An aspartate on a target β-strand, within reach of two of the nanobody's binding loops, was the landmark of this site, a largely acidic surface with a few arginines and nonpolar side chains. The target was a PepSY-like domain from a Pseudomonadota bacterium, annotated as a putative beta-lactamase-inhibitor-like protein.

Target sequence: MALLLPGWAAADEKVPVDKLPQAVRAAIEQRFPGAELLKAERDVHRGQIEYEVKLRHEGRRYEVEVLENGEIRDIDRDD

Starting nanobody: QVQLVESGGGSVQAGGSLRLSCAASGSGFSVSTMGWYRQAPGKQRELVAAINSYGRIKYADFVKGRFTISRDNAKNTVYLQMNSLKPEDTAVYYCKALIRFGGPLAPADPYWGQGTQVTVSS

Computed backbone of the complex, before any changes:
């Protein structure tokens, strides 16, 4: 929840889930097969592009931090 | 197993400062995102600030540069430096930590502190 709030000095940008980079979508599908993607935000932090992706998988909500290249940095339960 | 210990609350006059601390103590875990929420009587608990393990920070809009969140990863401790306090900042402040008990792709689960009262008088 906290990772989705606007107000960062760096530009947090809402991203349609169908416009996430393919590497990001592939990494999420591999870790969470069949997940329903709910929301995404794009952020630039220290020169790296990363995405916060909210998803539902097997009845639970998660918030996943993943770099543009598909490297998952964090998986947080968001219930 | 894991306990969140908050400290630093209290009463101050408007314009004053307080520094909150919250440490995640225990063993066998790693800490993902840490943050602060607040709840005034009759209101919903709301985010104040959060910081992930890589240093990415989010603030609520009402903070407007008055508060600074930071963390010490070696101590699993998050801090909230609150400056230019206003009476509307009066609330119970809760530490939240997302705590992981598995490998790096295991989900981190939310844990909450008991809360610490902050009272700002005119």
């Amino acid at each position: 929840m906290a990772l989705l709030l606007p107000g960062w000095a760096a530009a947090d940008e809402k991203v349609p889930v169908d416009k996430l980079p393919q590497a990001v979508r592939a990494a999420i599908e591999q870790r969470f097969p069949g997940a329903e993607l709910l929301k995404a935000e794009r952020d630039v932090h220290r020169g790296q592009i990363e995405y916060e992706v909210k998803l539902r998988h097997e009845g639970r909500r998660y918030e996943v931090e993943v770099l543009e290249n598909g490297e998952i940095r964090d998986i947080d339960r968001d219930d | 197993q894991v306990q969140l210990v908050e400290s630093g609350g209290g009463s101050v006059q408007a314009g004053g400062s307080l520094r909150l601390s919250c440490a995640a103590s225990g063993s066998g875990f790693s800490v993902s995102t840490m943050g602060w929420y607040r709840q005034a009587p009759g209101k919903q608990r709301e985010l104040v600030a959060a910081i992930n393990s890589y240093g990415r920070i989010k603030y609520a809009d009402f903070v407007k540069g008055r508060f600074t969140i930071s963390r010490d990863n070696a101590k699993n401790t998050v801090y909230l430096q609150m400056n230019s306090l206003k009476p509307e900042d009066t609330a119970v402040y809760y530490c939240k930590a997302l705590i992981r008990f598995g490998g790096p792709l295991a989900p981190a689960d939310p844990y909450w502190g008991q809360g610490t009262q902050v009272t700002v008088s005119s």

Structures and binding changes alike came from computation, and none was measured at the bench. Numbering runs sequentially along each chain, without an antibody scheme.

That aspartate was the target's D76, which accepted hydrogen bonds from S32 and T33 in the binder's first loop, CDR1. CDR2 faced a cluster of target carboxylates, while CDR3 ran alongside the strand from R73 to R77. Each trial mutated the running best, initially the starting nanobody, and was compared with it.

## Trial 1: K58I

K58I, in CDR2, was predicted to destabilize the complex. The lysine had formed salt bridges with the target's E41 and E52, which uncharged isoleucine cannot do. The mutant could not be placed reliably on the target, so blaming the lost charge was only an inference.

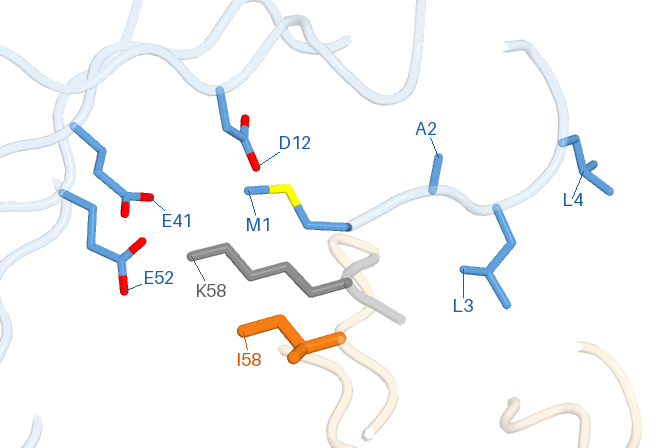
K58I near target D12, E41 and E52, with the old side chain gray, the new one orange and target residues blue. Only one of the repeated predictions is pictured each time, with dashes for its possible hydrogen bonds; a bond that most other predictions lack is treated as absent in the text.

## Trial 2: S53V, L98I, P107R

Predicted affinity decreased sharply with S53V in CDR2 plus L98I and P107R in CDR3. S53 had grazed the target's D74, L98 had rested on D76, and P107 had lain against Y62 and I75. Arginine may have suited that last, nonpolar patch poorly, but with simultaneous changes and no dependable binding geometry, the cause stayed open.

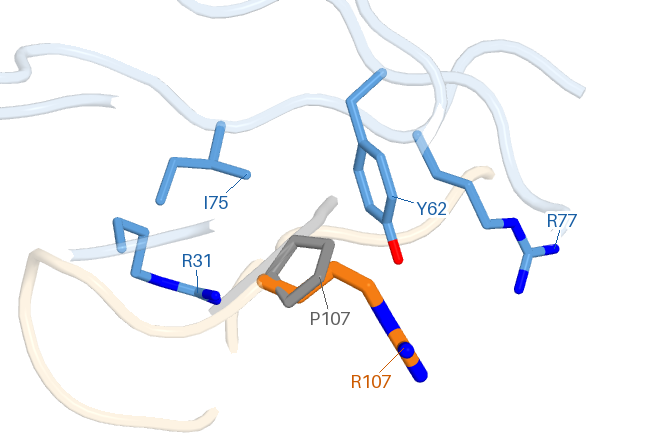
P107R with target R31, Y62, I75 and R77.

## Trial 3: R56L, I57F, A108S

R56L and I57F in CDR2, with A108S in CDR3, were computed to be unfavorable. R56 had paired with the target's D12, D43, E52 and E65, whereas I57 had no consistent contact and A108 bonded through its backbone. Removing a positive charge from an acidic cluster was the likeliest cause, although the mutant's position was too uncertain to confirm it.

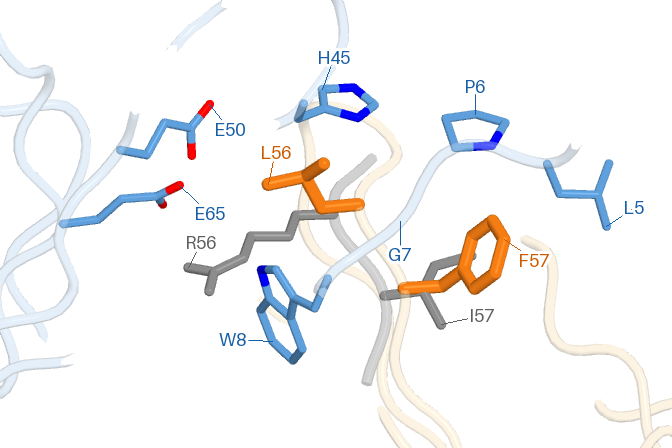
R56L and I57F with target residues including H45, E50 and E65.

## Trial 4: Y59V

Y59V, in CDR2, left predicted affinity essentially unchanged. The tyrosine had only brushed the target's W8, and valine made no lasting contact, so there was apparently little to lose.

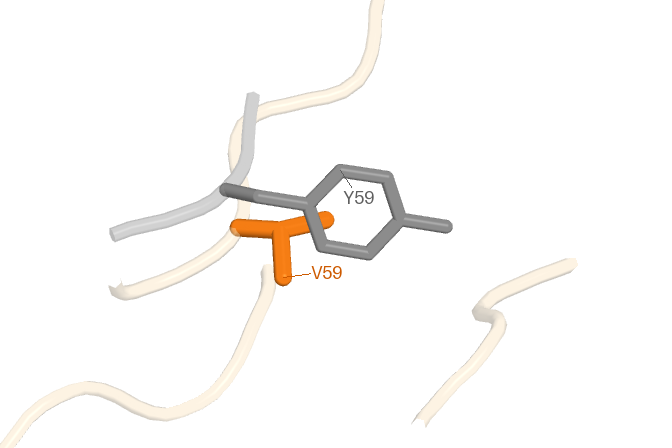
Y59V, with no target residue close enough to draw.

## Trial 5: T33R, G103D, D109E

Together, T33R in CDR1 and G103D and D109E in CDR3 were computed to be neutral. R33 replaced a hydrogen bond to the target's D76 with salt bridges to E52, E63, E65 and D76. E109 preserved the salt bridge to R77, and position 103 stayed clear of the target. New ion pairs need not bring a gain, since charged groups give up water to form them.

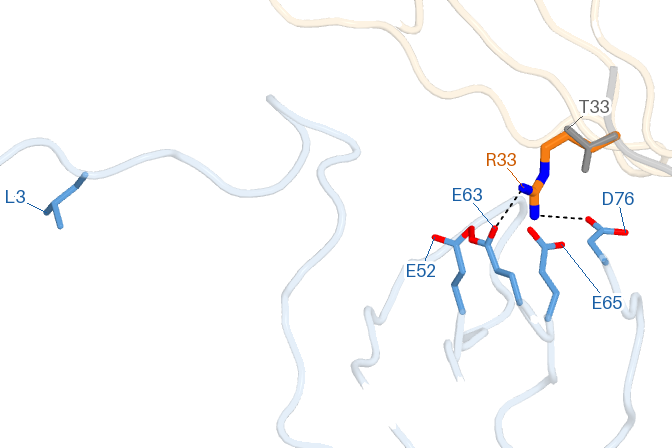
T33R with target E52, E63, E65 and D76.

## Trial 6: T33R, S53R, A108S

The combination of T33R, S53R and A108S, one in each loop, was predicted to stabilize the complex greatly. R33 paired with the target's E52, E63 and D76, and R53 made a salt bridge to D74, which serine had hardly reached. S108 kept the backbone hydrogen bonds to I75 and R77 and leaned on D76, while the binder's R100 let go of I75 and D76.

Added positive charge plausibly suited the acidic surface, but this trial could not apportion credit. All three mutations entered the running best.

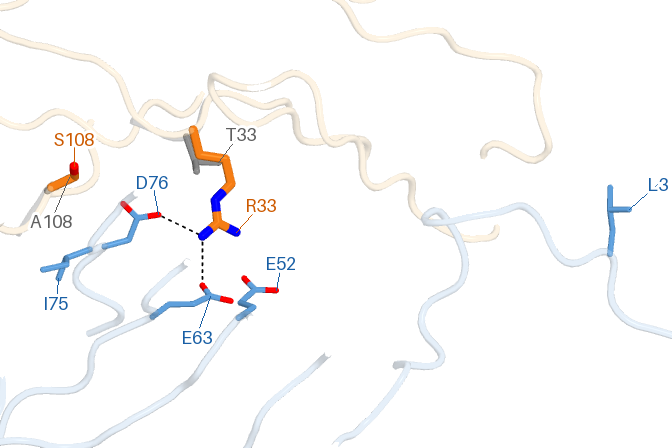
A108S and T33R with target E52, E63, I75 and D76.

## Trial 7: G55N

Predicted affinity decreased with G55N in CDR2. Glycine had been at the fringe of the target's H45, and asparagine only skimmed H45 and R46. These marginal contacts did not explain the loss.

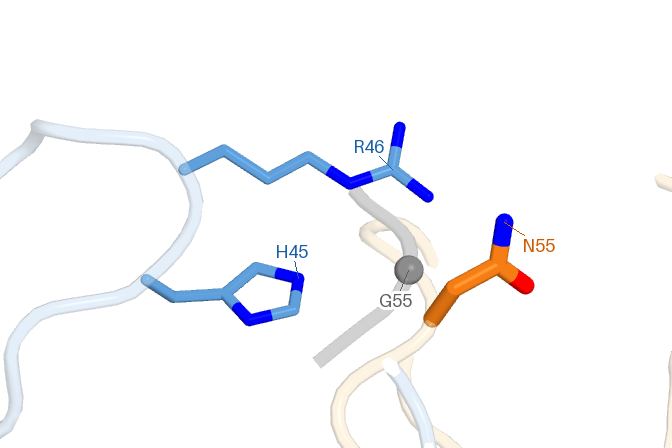
G55N with target H45 and R46.

## Trial 8: R53I

R53I was computed to be strongly unfavorable. The salt bridge to the target's D74 disappeared, and isoleucine found no replacement partner. The binder's S32 and S108 also lost their close contact with D74 and D76, respectively. This suggested that a long, positive side chain mattered here, and fitted the poor prediction for the trial containing S53V.

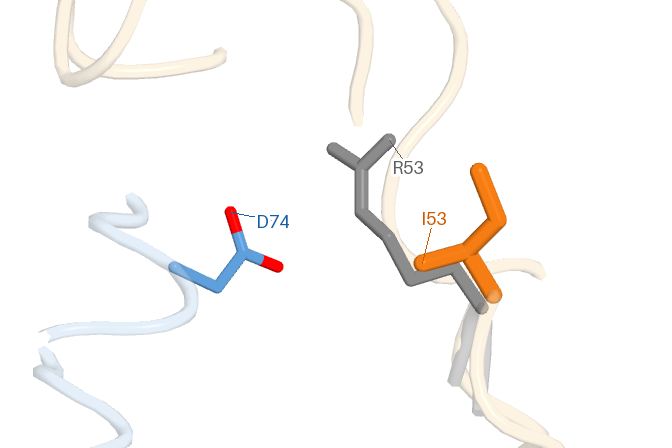
R53I with target D74.

## Trial 9: Y54I

A large drop in predicted affinity followed Y54I in CDR2. The backbone hydrogen bond to the target's H45 survived, but the side chain now touched H45 instead of R73. S32 and S108 loosened as in trial 8, although R100 regained I75 and D76. A flat ring can lie along an arginine as branched isoleucine cannot, which probably accounted for some of the loss.

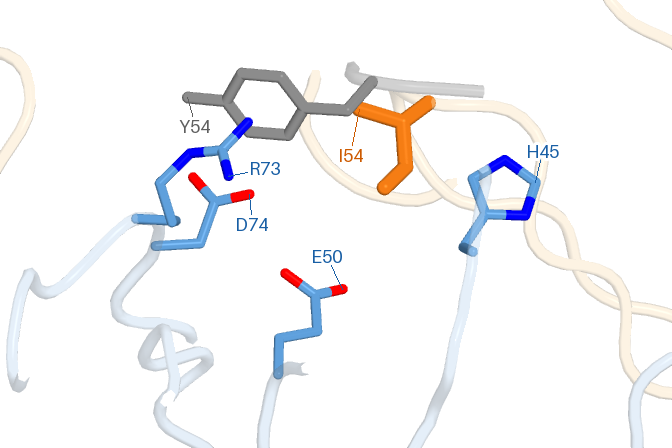
Y54I with target H45, E50, R73 and D74.

## Trial 10: L98F

L98F, in CDR3, was predicted to stabilize the complex. Leucine had covered the target's D76, and phenylalanine extended to D78 as well. The binder's K96 gained a salt bridge to D78 and S108 gained a hydrogen bond to the I75 backbone, though some contacts lapsed, including R56 with E50. The broader ring seemed to fit this end of the strand better, and it was carried forward.

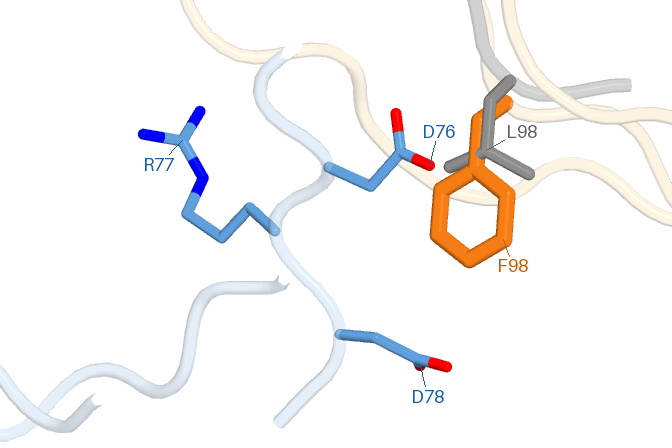
L98F with target D76, R77 and D78.

## Trial 11: G55L

G55L made no appreciable difference to predicted affinity. Leucine settled against the target's R46 and the binder's N52 bonded to E65, but S108 lost side-chain hydrogen bonds to I75 and D76. Position 55 evidently had room for a side chain, so bulk alone could not explain trial 7.

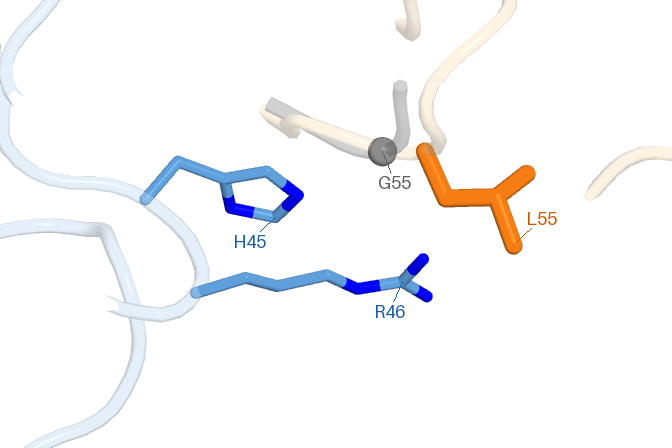
G55L with target H45 and R46.

## Trial 12: D109Q

D109Q, in CDR3, was computed to be unfavorable. Glutamine still touched the target's R77 but could not reproduce the salt bridge, and the binder's P107 also lost contact with R77. Since glutamate had been tolerated within trial 5, negative charge appeared more important than length.

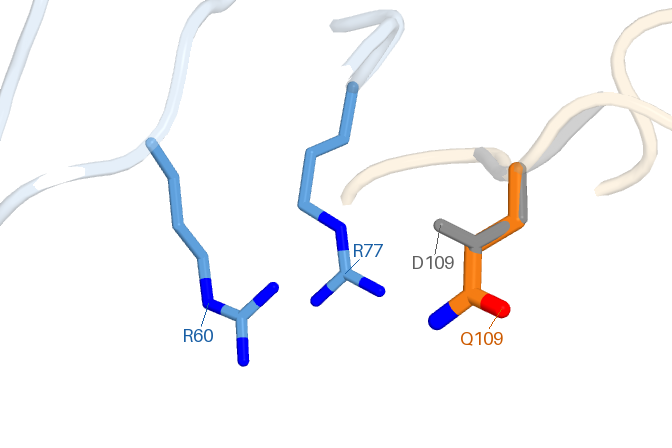
D109Q with target R60 and R77.

## Trial 13: R100S

Predicted affinity held steady with R100S in CDR3. The salt bridge to the target's D74 went, along with the side-chain hydrogen bonds of S108. The binder's R53 also served D74, perhaps making this second arginine dispensable.

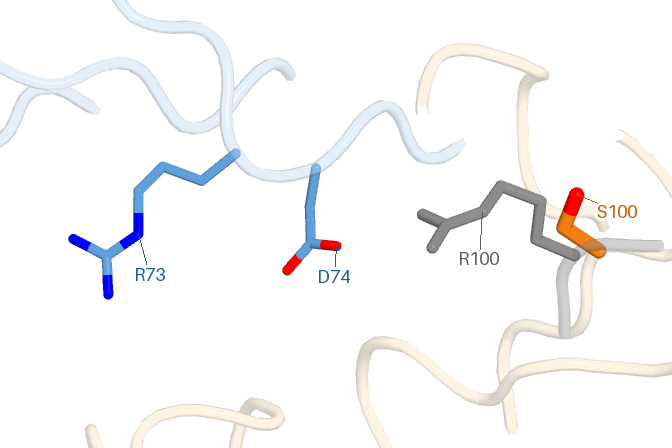
R100S with target R73 and D74.

## Trial 14: Y54W, R100H, D109Y

Y54W, R100H and D109Y were jointly predicted to destabilize the complex. W54 retained the contacts with the target's H45 and R73, while H100 lost D74. Y109 touched and hydrogen-bonded to R77 without an ion pair. Trials 12 and 13 made position 109 the leading suspect, though a cost from tryptophan could not be excluded.

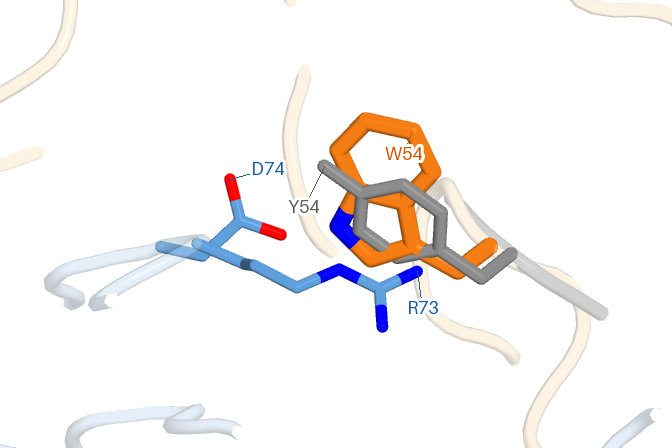
Y54W with target R73 and D74.

## Trial 15: S108R

With S108R in CDR3, predicted affinity decreased. The backbone bonds to the target's I75 and R77 remained, but serine's hydroxyl bonds to I75 and D76 were gone. R108 formed a salt bridge with D74 as the binder's R100 lost its own. The new charge thus seemed merely to replace another, while adding bulk where the two backbones met.

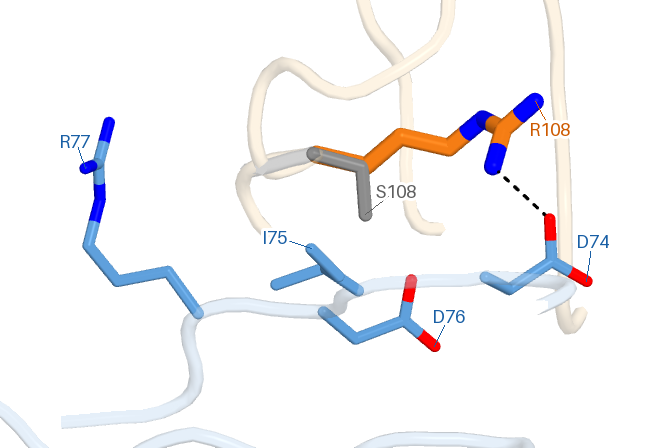
S108R with target D74, I75, D76 and R77.

## Trial 16: R33S

R33S, in CDR1, was computed to be roughly neutral. Salt bridges to the target's E52, E63 and D76 gave way to a hydrogen bond with D76, like the original threonine's. Read with trial 5, this suggested that R33 contributed less than its contacts implied, and pointed toward R53 as the main source of the gain in trial 6.

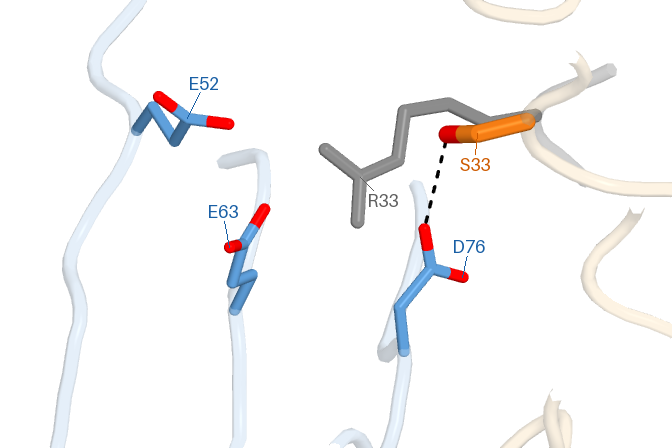
R33S with target E52, E63 and D76.

## Trial 17: P107I

Predicted affinity increased with P107I in CDR3. Proline had touched the target's Y62, I75 and R77, and isoleucine kept Y62 and R77. Nearby, the binder's P104 came to rest on R73, and S108 traded its hydrogen bond to D76 for close packing. Isoleucine may have fitted the nonpolar patch better or let the loop settle, though the contacts did not decide between these. P107I joined the running best.

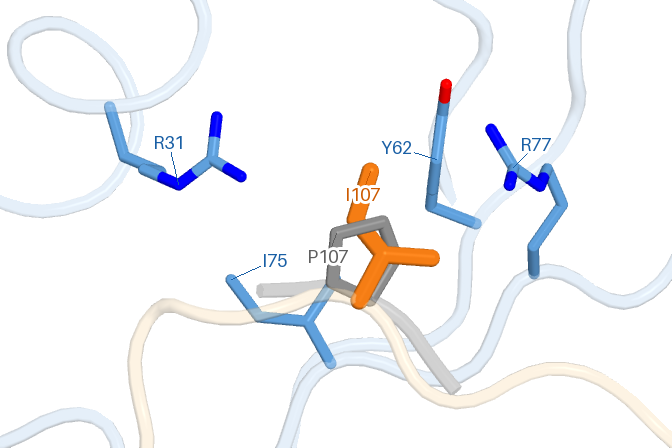
P107I with target R31, Y62, I75 and R77.

## Trial 18: S32N

S32N, in CDR1, was predicted neither to stabilize nor to destabilize the complex. Like serine, asparagine touched the target's D74 and hydrogen-bonded to D76. Contacts shifted in the other loops, but either small polar residue appeared adequate.

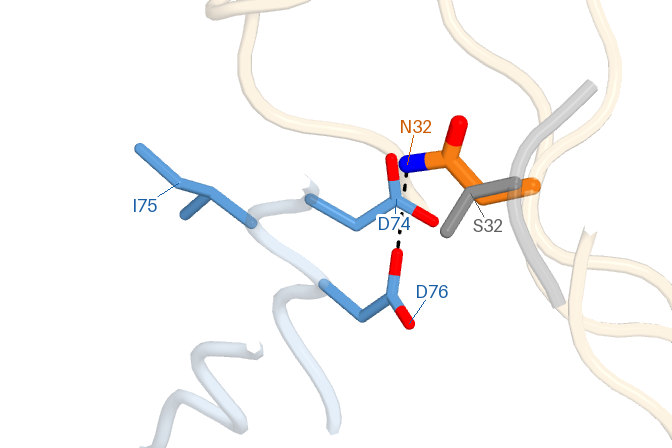
S32N with target D74, I75 and D76.

## Trial 19: G55S, K58Y, S108A

Predicted affinity stayed about level when G55S and K58Y in CDR2 were combined with S108A in CDR3. S55 remained peripheral, and A108 kept the backbone bonds to the target's I75 and R77, suggesting that the hydroxyl was optional. Y58 gave up the salt bridges to E41 and E52. That qualified trial 1: either the other mutations compensated, or isoleucine's cost involved more than lost charge.

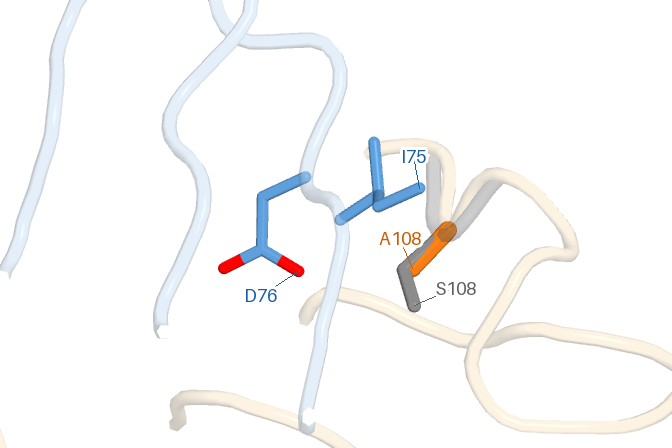
S108A with target I75 and D76.

## What the target wants

The best design came from trial 17 and carried T33R, S53R, L98F, P107I and A108S. Its interface was modelled with confidence, and its predicted affinity was far above that of the starting nanobody.

Final nanobody: QVQLVESGGGSVQAGGSLRLSCAASGSGFSVSRMGWYRQAPGKQRELVAAINRYGRIKYADFVKGRFTISRDNAKNTVYLQMNSLKPEDTAVYYCKAFIRFGGPLAISDPYWGQGTQVTVSS

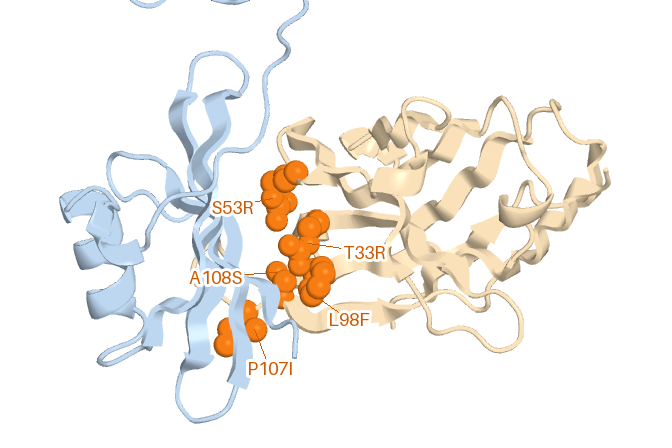
The final complex, with the target pale blue, the binder pale orange and side chains differing from the start as orange spheres.

The predictions favored a binder that followed the target's strand from R73 to D78 and matched it residue by residue. In CDR2, that meant arginine at 53 for the target's D74 and tyrosine at 54 against R73. In CDR3, it meant phenylalanine at 98 over D76 and D78, isoleucine at 107 against Y62 and R77, a small residue at 108 where the backbones paired, and an acid at 109 for R77.

The binder's R56 looked worth keeping for the acidic cluster, although it was never changed alone, and the case for K58 was mixed. Positions 32, 33, 59 and 100 tolerated the single substitutions tried.

The predictions argued against isoleucine at 53, 54 or 58, asparagine at 55, arginine at 108 and loss of the charge at 109. Even on this acidic target, they favored positive charge at particular positions over simply adding salt bridges.